# Fitting a helical minibinder to 7,8-dihydroneopterin aldolase

A histidine projects from a strand of 7,8-dihydroneopterin aldolase from Bacteroidales, offering a binder both a flat ring to lie against and nitrogens for hydrogen bonding. The surrounding site includes valine-bearing strands, a short helix and a proline-containing loop.

Target sequence: MQFLELKEMVFHAHHGVMEQERKVGNTYVLDLKIHFDFYKAVNTDNLNDSINYISIYELVKKEMAVPSHLIENIAGRIIRRIQIDFPKIKQIELRLAKKNPPFGGGDIKEVAVFIRK

The binder has 90 residues and addresses this site with two helices.

Starting sequence: MSKKFKKYLKFLKVAVKKQVENFKWIIRKLERTGNLTEEKRKKQLKILRRFLRNYVKLGAKEYGVTKEEEKEGYKELQKWLKEALKEFEQ

Structure prediction before any mutation:
């Protein structure tokens, strides 16, 4: 199965259930694998026969800039937007991590969600 | 030193530790991938300082410290940040 992978995309964003957390901001790391058939591009060397990963990155950047309370909500929005804008994608694997969350109990290095759709 | 101010300083010290850890992780990632430039290093430093300024202001409101105590907290945070970044670069 062919896939395009965007690894360790870093965003500084203002998501979170607590208002304090949204005002301060957090560091997020996002990993993506997008599965689609790009075998034609293997032979044609034509971007129109593939997916421009810069377009995927800019889409993710836009969604990460829109505040949400829950990281799973952000993850879901990103998946839905990718599916709408790039209908030839067969499967998406997304991991979104909030690094060193600033508030709440415990000393947690990161809180992450993983979705395969 | 008041009980509120002591808690505020502890909060700020933890914030510096966590945000410097994130900064170091990002810089090491950029180095490992061959993507670190002076422009990107300066950008990440600006973001780190902005986040810490947000902690100073938000913490002062949350812990109910005075404006003078907030100014002192900022001074202490800058001292801890300078020490933390020196240790990373050595």
């Amino acid at each position: 199965m062919q896939f395009l992978e965007l690894k360790e995309m870093v965003f500084h964003a203002h998501h979170g259930v607590m208002e304090q957390e949204r005002k301060v901001g957090n560091t997020y790391v996002l990993d993506l694998k997008i599965h689609f058939d790009f075998y034609k591009a293997v032979n044609t060397d034509n971007l129109n026969d593939s997916i421009n990963y810069i377009s995927i990155y800019e889409l993710v950047k836009k969604e990460m800039a829109v505040p949400s309370h829950l990281i799973e909500n952000i993850a879901g929005r990103i998946i839905r937007r990718i599916q709408i804008d790039f209908p030839k994608i067969k499967q998406i694997e997304l991991r979104l991590a909030k690094k060193n969350p600033p508030f709440g109990g415990g000393d947690i290095k990161e809180v992450a969600v993983f979705i395969r759709k | 030193m008041s009980k509120k101010f002591k808690k505020y300083l502890k909060f700020l010290k933890v914030a510096v530790k966590k945000q410097v850890e994130n900064f170091k992780w990002i810089i090491r990632k950029l180095e490992r991938t061959g993507n670190l430039t002076e422009e990107k290093r300066k950008k990440q430093l600006k973001i780190l300082r902005r986040f810490l300024r947000n902690y100073v202001k938000l913490g002062a409101k949350e812990y109910g410290v005075t404006k003078e105590e907030e100014k002192e907290g900022y001074k202490e945070l800058q001292k801890w940040l300078k020490e933390a970044l020196k240790e990373f670069e050595q």

All structures here are modeled, so every effect on binding is a prediction and not a measurement. Each design mutates the current lead, meaning the best binder so far, and is compared with it.

## Helix 2 and the center of the site

Phe51Pro reduces predicted binding. The binder's phenylalanine lies against target His12, Gly25 and Asn26, whereas the proline design cannot be placed reliably. Proline removes the aromatic ring and interrupts helical hydrogen bonding, and either effect could be responsible.

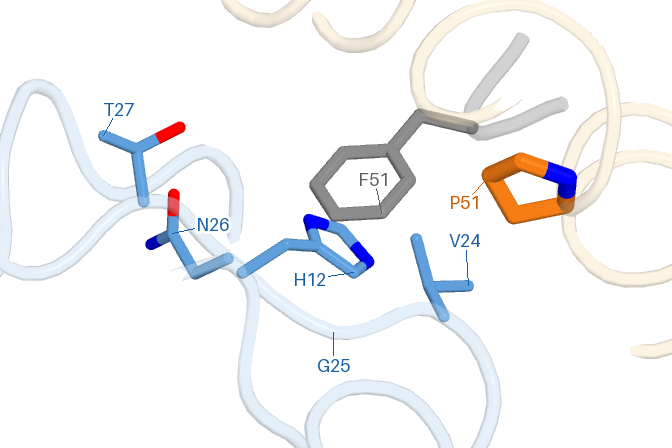
Phe51Pro, with the old side chain in gray, the new one in orange and target His12, Val24, Gly25, Asn26 and Thr27 in blue. Here and below, any dashes link polar atoms that lie close in one sampled model; only those that persist from model to model count as bonds in the text.

The design combining Gln44His and Tyr55Ala outperforms the starting sequence in silico and becomes the current lead. Binder His44 preserves the hydrogen bond to target His12, while Ala55 still touches target Val24 but no longer reaches Pro102. On helix 1, Gln19 gains a hydrogen bond to the target's Gly25 backbone, and binder Asn22 gains one to target Asn26. A smaller residue at 55 may let the helices settle differently, although this pair alone cannot assign the credit.

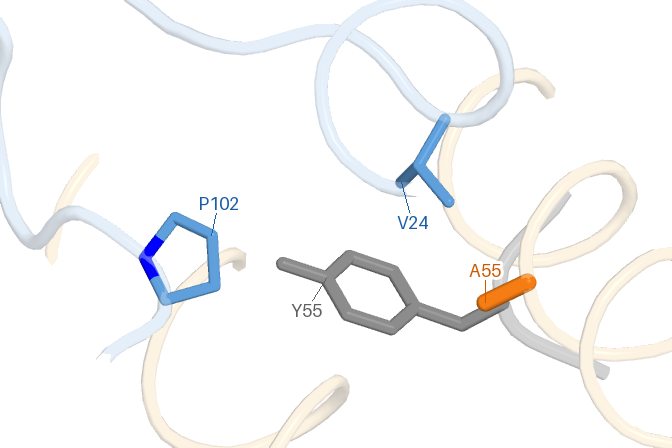
Tyr55Ala beside target Val24 and Pro102.

With Phe11Gln and Asn54Asp together, predicted binding is reduced. Binder Phe11 rests on target Gln20, but glutamine finds no lasting partner. Binder Asn54 hydrogen-bonds to the backbone of target Lys23 and Val24, whereas aspartate merely touches Lys23. Aspartate lacks the amide that can donate to a backbone carbonyl, a plausible cost, though either mutation may contribute.

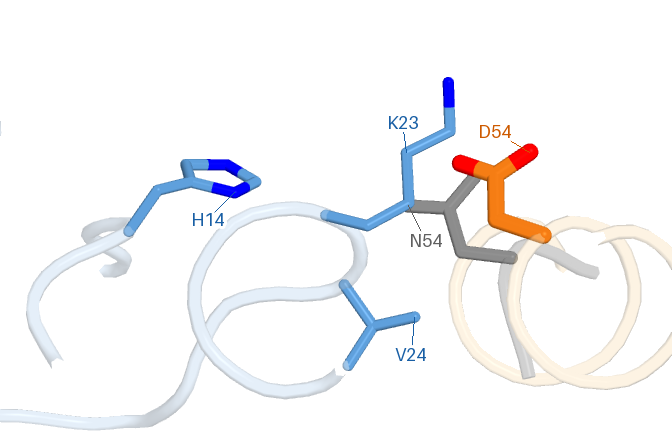
Asn54Asp with target His14, Lys23 and Val24.

Ala55Tyr underperforms the current lead in silico. The restored tyrosine reaches target Pro102 again as well as Val24, but binder Gln19 loses its bond to target Gly25, and binder Ile26 leaves target Thr27. Because His44 remains in the binder, this design isolates the advantage of alanine at 55. The ring's extra local contact apparently comes at the expense of fit elsewhere.

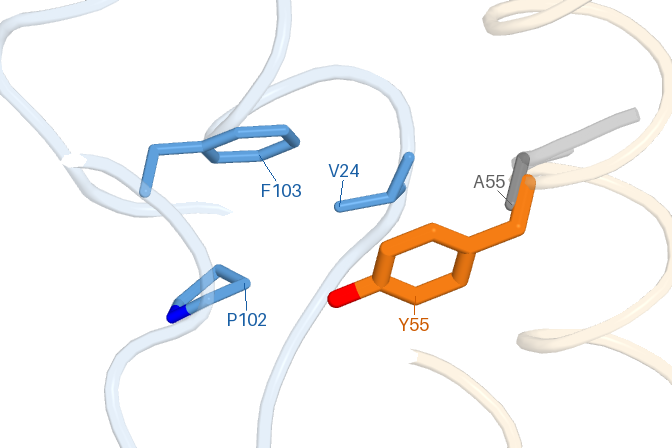
Ala55Tyr with target Val24, Pro102 and Phe103.

Ile47His sharply reduces predicted binding. The binder's isoleucine sits against target His12, and with histidine no dependable complex emerges. A branched hydrocarbon probably covers the target's ring better than another polar ring can.

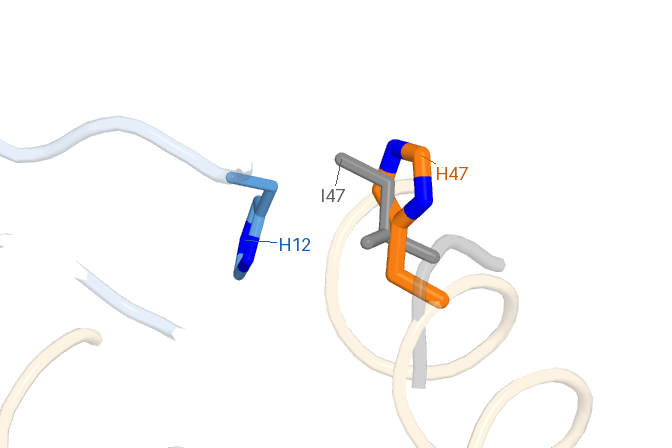
Ile47His next to target His12.

## Helix 1 along the target's strands

Asn22Ser leaves predicted binding essentially unchanged and is not carried forward. The binder's asparagine hydrogen-bonds to target Asn26 and Asn100 and touches Thr27; serine keeps only the bond to Asn100. Binder Glu21 also loses its bond to that residue, while binder Leu58 gains contact with target Glu19. A small polar side chain seems sufficient at 22.

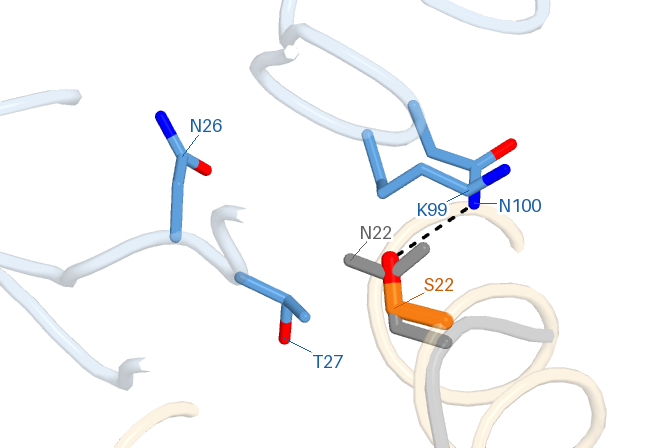
Asn22Ser among target Asn26, Thr27, Lys99 and Asn100.

The Gln19Arg design underperforms by a wide margin in silico. Arginine retains the hydrogen bond to the target's Gly25 backbone and adds one to Asn26. On helix 2, however, Phe51 loses target His14, Asn54 loses its bond to the target's Val24 backbone, and Ala55 parts from that valine. Accommodating the broad guanidinium group may dislodge the neighboring helix.

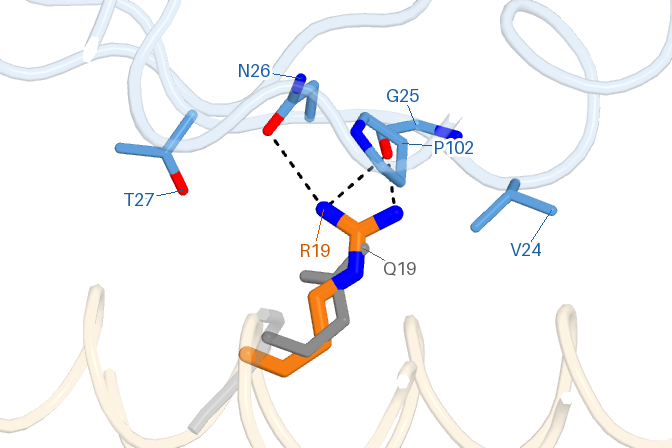
Gln19Arg with target Val24, Gly25, Asn26, Thr27 and Pro102.

Lys29His greatly reduces predicted binding. The binder's lysine lies along target Glu8 and Val10, and the histidine design has no trustworthy placement. Lysine offers a flexible hydrocarbon stem to the valine and a positive charge near the glutamate, a combination that the shorter, mostly neutral histidine is unlikely to supply.

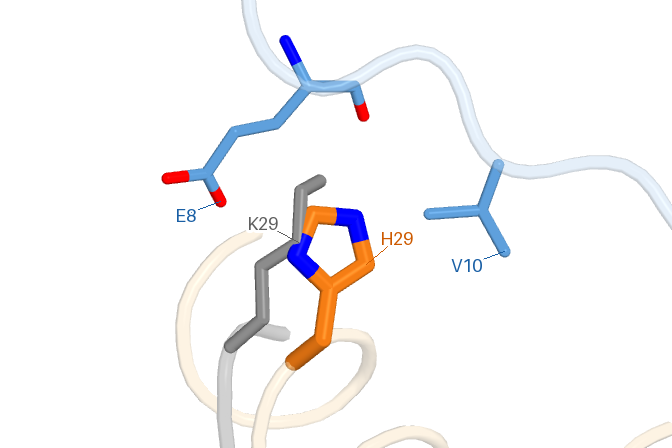
Lys29His beside target Glu8 and Val10.

Gln19Lys improves predicted binding, and this design becomes the current lead. Like glutamine, lysine hydrogen-bonds to the target's Gly25 backbone. Elsewhere, binder Ile26 loses target Thr27 and binder Glu62 approaches the like-charged target Glu19, so the contacts do not explain the gain. Since arginine fares badly here, positive charge alone is not enough; lysine's slimmer tip may matter.

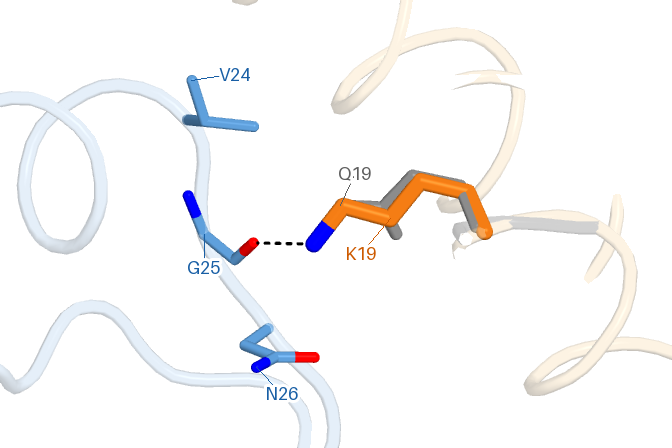
Gln19Lys with target Val24, Gly25 and Asn26.

## The target's short helix and adjoining strand

Pairing Phe51Tyr with Glu62Arg strongly reduces predicted binding. In the current lead, Phe51 nestles among target His12, His14, Val24, Gly25 and Asn26, while binder Glu62 sits near target Glu19. Arginine should in principle relieve that repulsion, yet the design finds no reliable binding arrangement. The tyrosine hydroxyl may be hard to house in such close quarters, but the two effects cannot be separated.

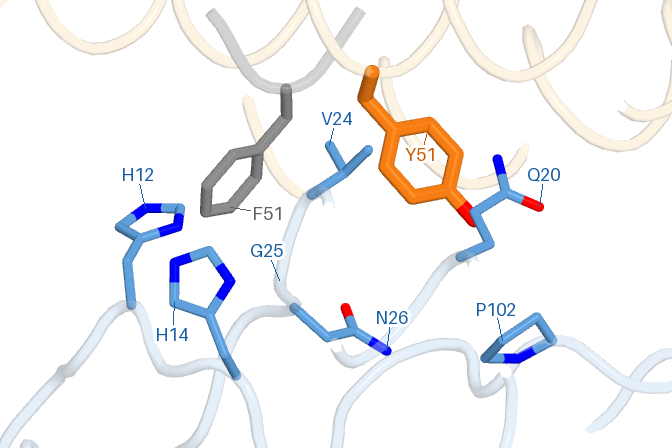
Phe51Tyr amid target His12, His14, Gln20, Val24, Gly25, Asn26 and Pro102.

With Leu58Ser and Glu62Trp, predicted binding is about the same, and the current lead stays. Binder Leu58 covers target Gln20, Lys23 and Val24; serine keeps the Lys23 contact and hydrogen-bonds to Gln20. Tryptophan at 62 removes the like-charge pairing but only grazes target Met18 and Gln20. These gains may roughly offset the lost packing.

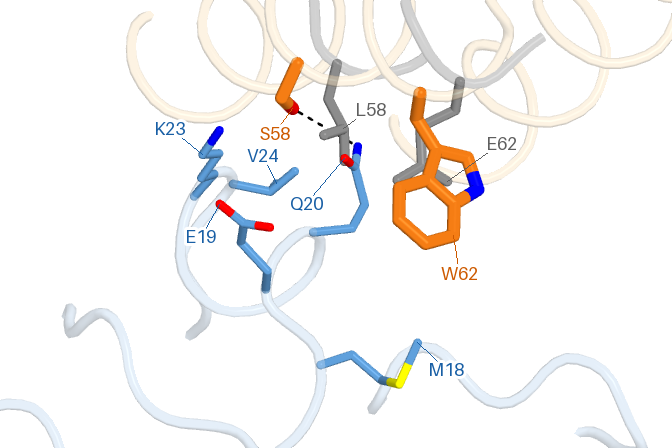
Leu58Ser and Glu62Trp facing target Met18, Glu19, Gln20, Lys23 and Val24.

Asn22Gln falls far below the current lead in silico. The binder's asparagine bonds to target Asn26 and Asn100 while fitting against Thr27 and Lys99, and the glutamine design yields no credible complex. The amide is the same but sits one methylene farther out. Given that serine is tolerated, excess length is the likely problem.

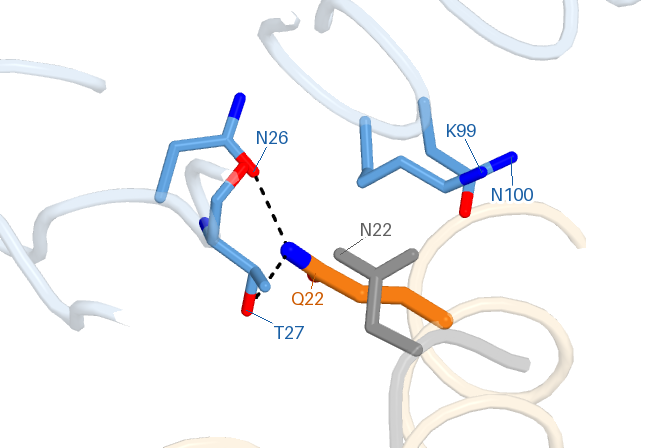
Asn22Gln with target Asn26, Thr27, Lys99 and Asn100.

Predicted binding is much reduced by Ala55Arg. The alanine's methyl group meets target Val24, whereas arginine leaves the binder's position uncertain. Together with the tyrosine result, this suggests limited room at 55, with a charge beside the valine as a possible further penalty.

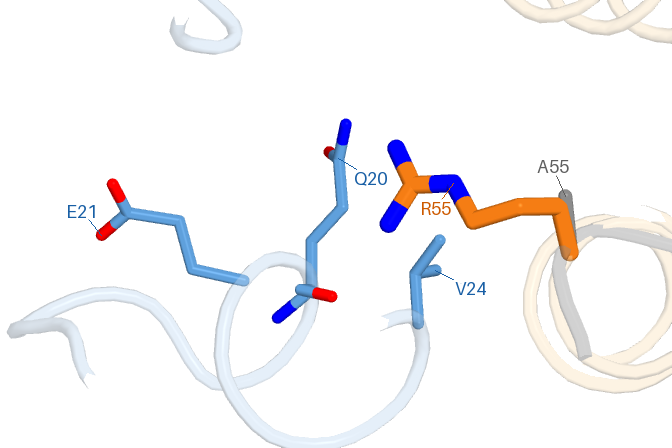
Ala55Arg, superimposed on the earlier design's pose, with target Gln20, Glu21 and Val24.

## Aromatic side chains across the interface

The design carrying Trp25Phe and Lys29Arg underperforms in silico. Binder Trp25 spans target Glu8, Val10, Val29 and Lys99, but phenylalanine reaches only Val29. Arginine preserves the lysine's contacts with target Glu8 and Val10. Lost ring coverage is the more visible change, although the pair does not establish it as the cause.

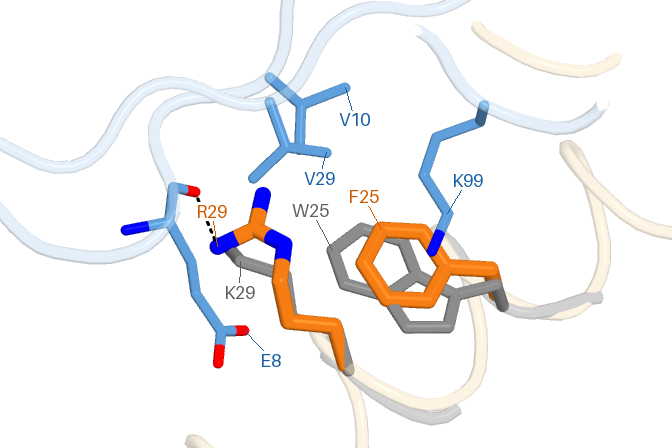
Trp25Phe and Lys29Arg over target Glu8, Val10, Val29 and Lys99.

Trp25Phe alone severely reduces predicted binding. Without the indole bridging the target's strands, the binder has no well-defined placement, which suggests that the full breadth of tryptophan matters. The milder loss in the preceding design implies that arginine at 29 partly compensates for the smaller ring, but says little about its value alongside tryptophan.

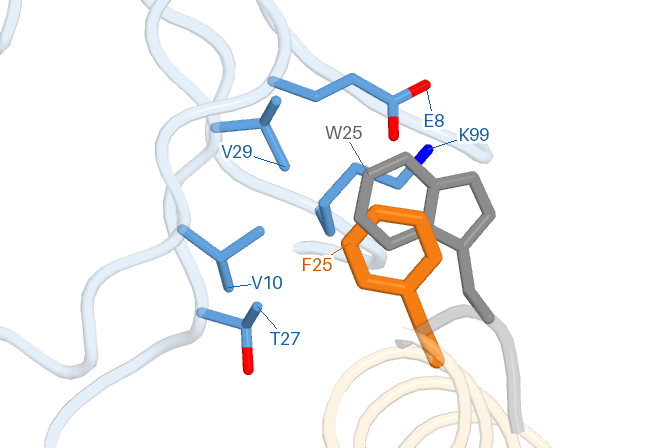
Trp25Phe with target Glu8, Val10, Thr27, Val29 and Lys99.

Together, Asn22Asp and Phe51Ile reduce predicted binding. Aspartate bonds to target Thr27 and Asn100 but gives up Asn26 and Lys99. Isoleucine retains target His12 and Val24 while losing His14, Gly25 and Asn26, and binder His44 and Asn54 lose their bonds to target His12 and Val24, respectively. The smaller residue may seat helix 2 less securely, though the new charge at 22 could also contribute.

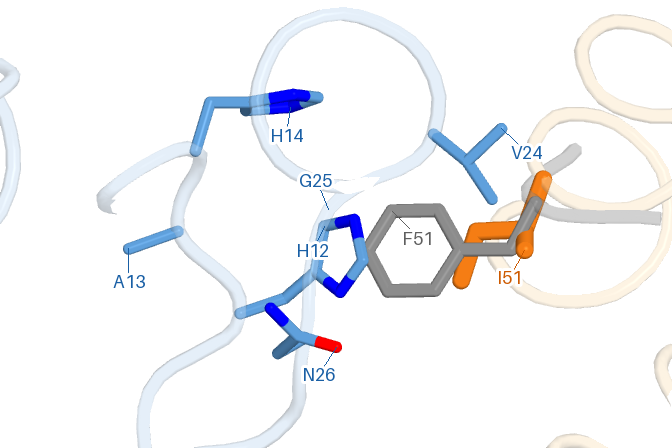
Phe51Ile with target His12, Ala13, His14, Val24, Gly25 and Asn26.

Leu58Trp outperforms the current lead in silico and is carried forward. Leucine touches target Gln20, Lys23 and Val24; tryptophan keeps the first two and exchanges Val24 for Glu19. These long polar side chains have hydrocarbon stems, which a broad indole may cover more effectively than leucine does.

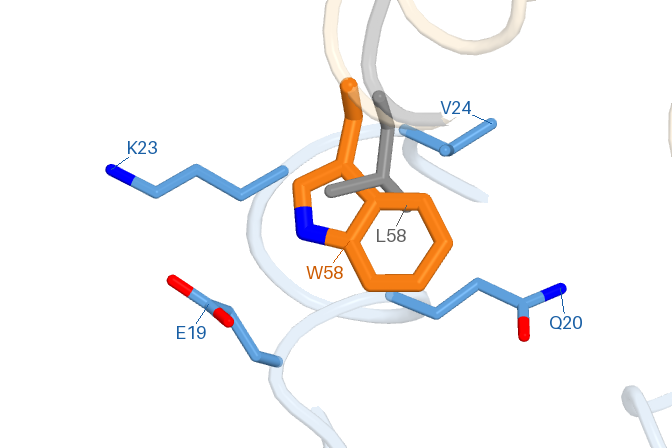
Leu58Trp beside target Glu19, Gln20, Lys23 and Val24.

With Phe11Pro, predicted binding is greatly reduced. The binder's phenylalanine rests on target Gln20, and the proline design gives no convincing complex. Beyond removing that contact, proline probably distorts helix 1, which carries much of the interface.

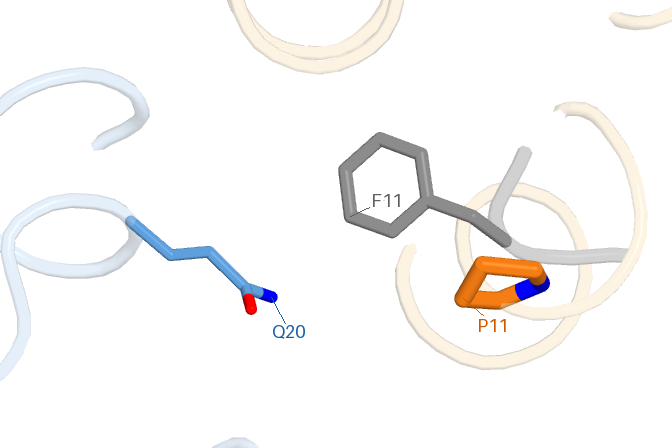
Phe11Pro, superimposed on the earlier design's pose, with target Gln20.

## The interface as a whole

The best design overall carries Gln19Lys, Gln44His, Tyr55Ala and Leu58Trp. It far outperforms the starting sequence in silico, and its interface is predicted with confidence.

Final sequence: MSKKFKKYLKFLKVAVKKKVENFKWIIRKLERTGNLTEEKRKKHLKILRRFLRNAVKWGAKEYGVTKEEEKEGYKELQKWLKEALKEFEQ

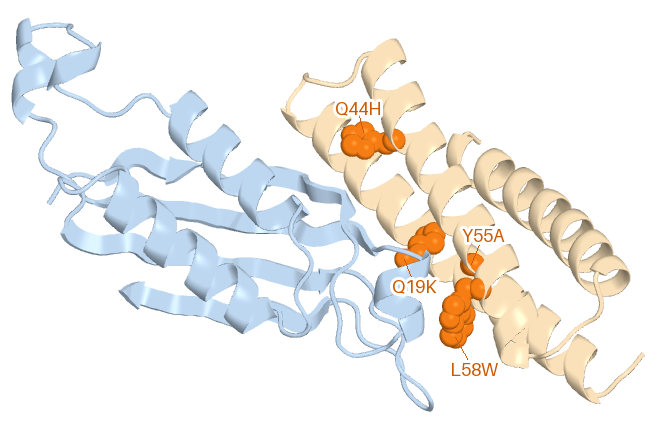
The final complex, with the target in pale blue, the binder in pale orange and side chains that differ from the start as orange spheres.

The predictions favor a binder with well-matched aromatic anchors: Trp25 across the target's strands, Phe51 between target His12 and Val24, and Trp58 along the target's short helix. Supporting these are hydrophobic Ile47 against target His12 and a long, positive side chain at binder position 29 beside target Glu8 and Val10.

Among the binder's polar positions, the models prefer lysine at 19 for the target's Gly25 backbone and a compact asparagine or serine at 22. Binder His44 and Asn54 supply hydrogen bonds to target His12 and the Val24 backbone, although neither contribution is isolated. Binder position 55 does best as a small alanine against target Val24.

The predictions argue against proline in either helix, histidine at 29 or 47, a smaller ring at 25, and extra bulk in the form of arginine at 19, glutamine at 22, or tyrosine or arginine at 55. On this surface, an added contact appears worthwhile only when both helices remain well seated.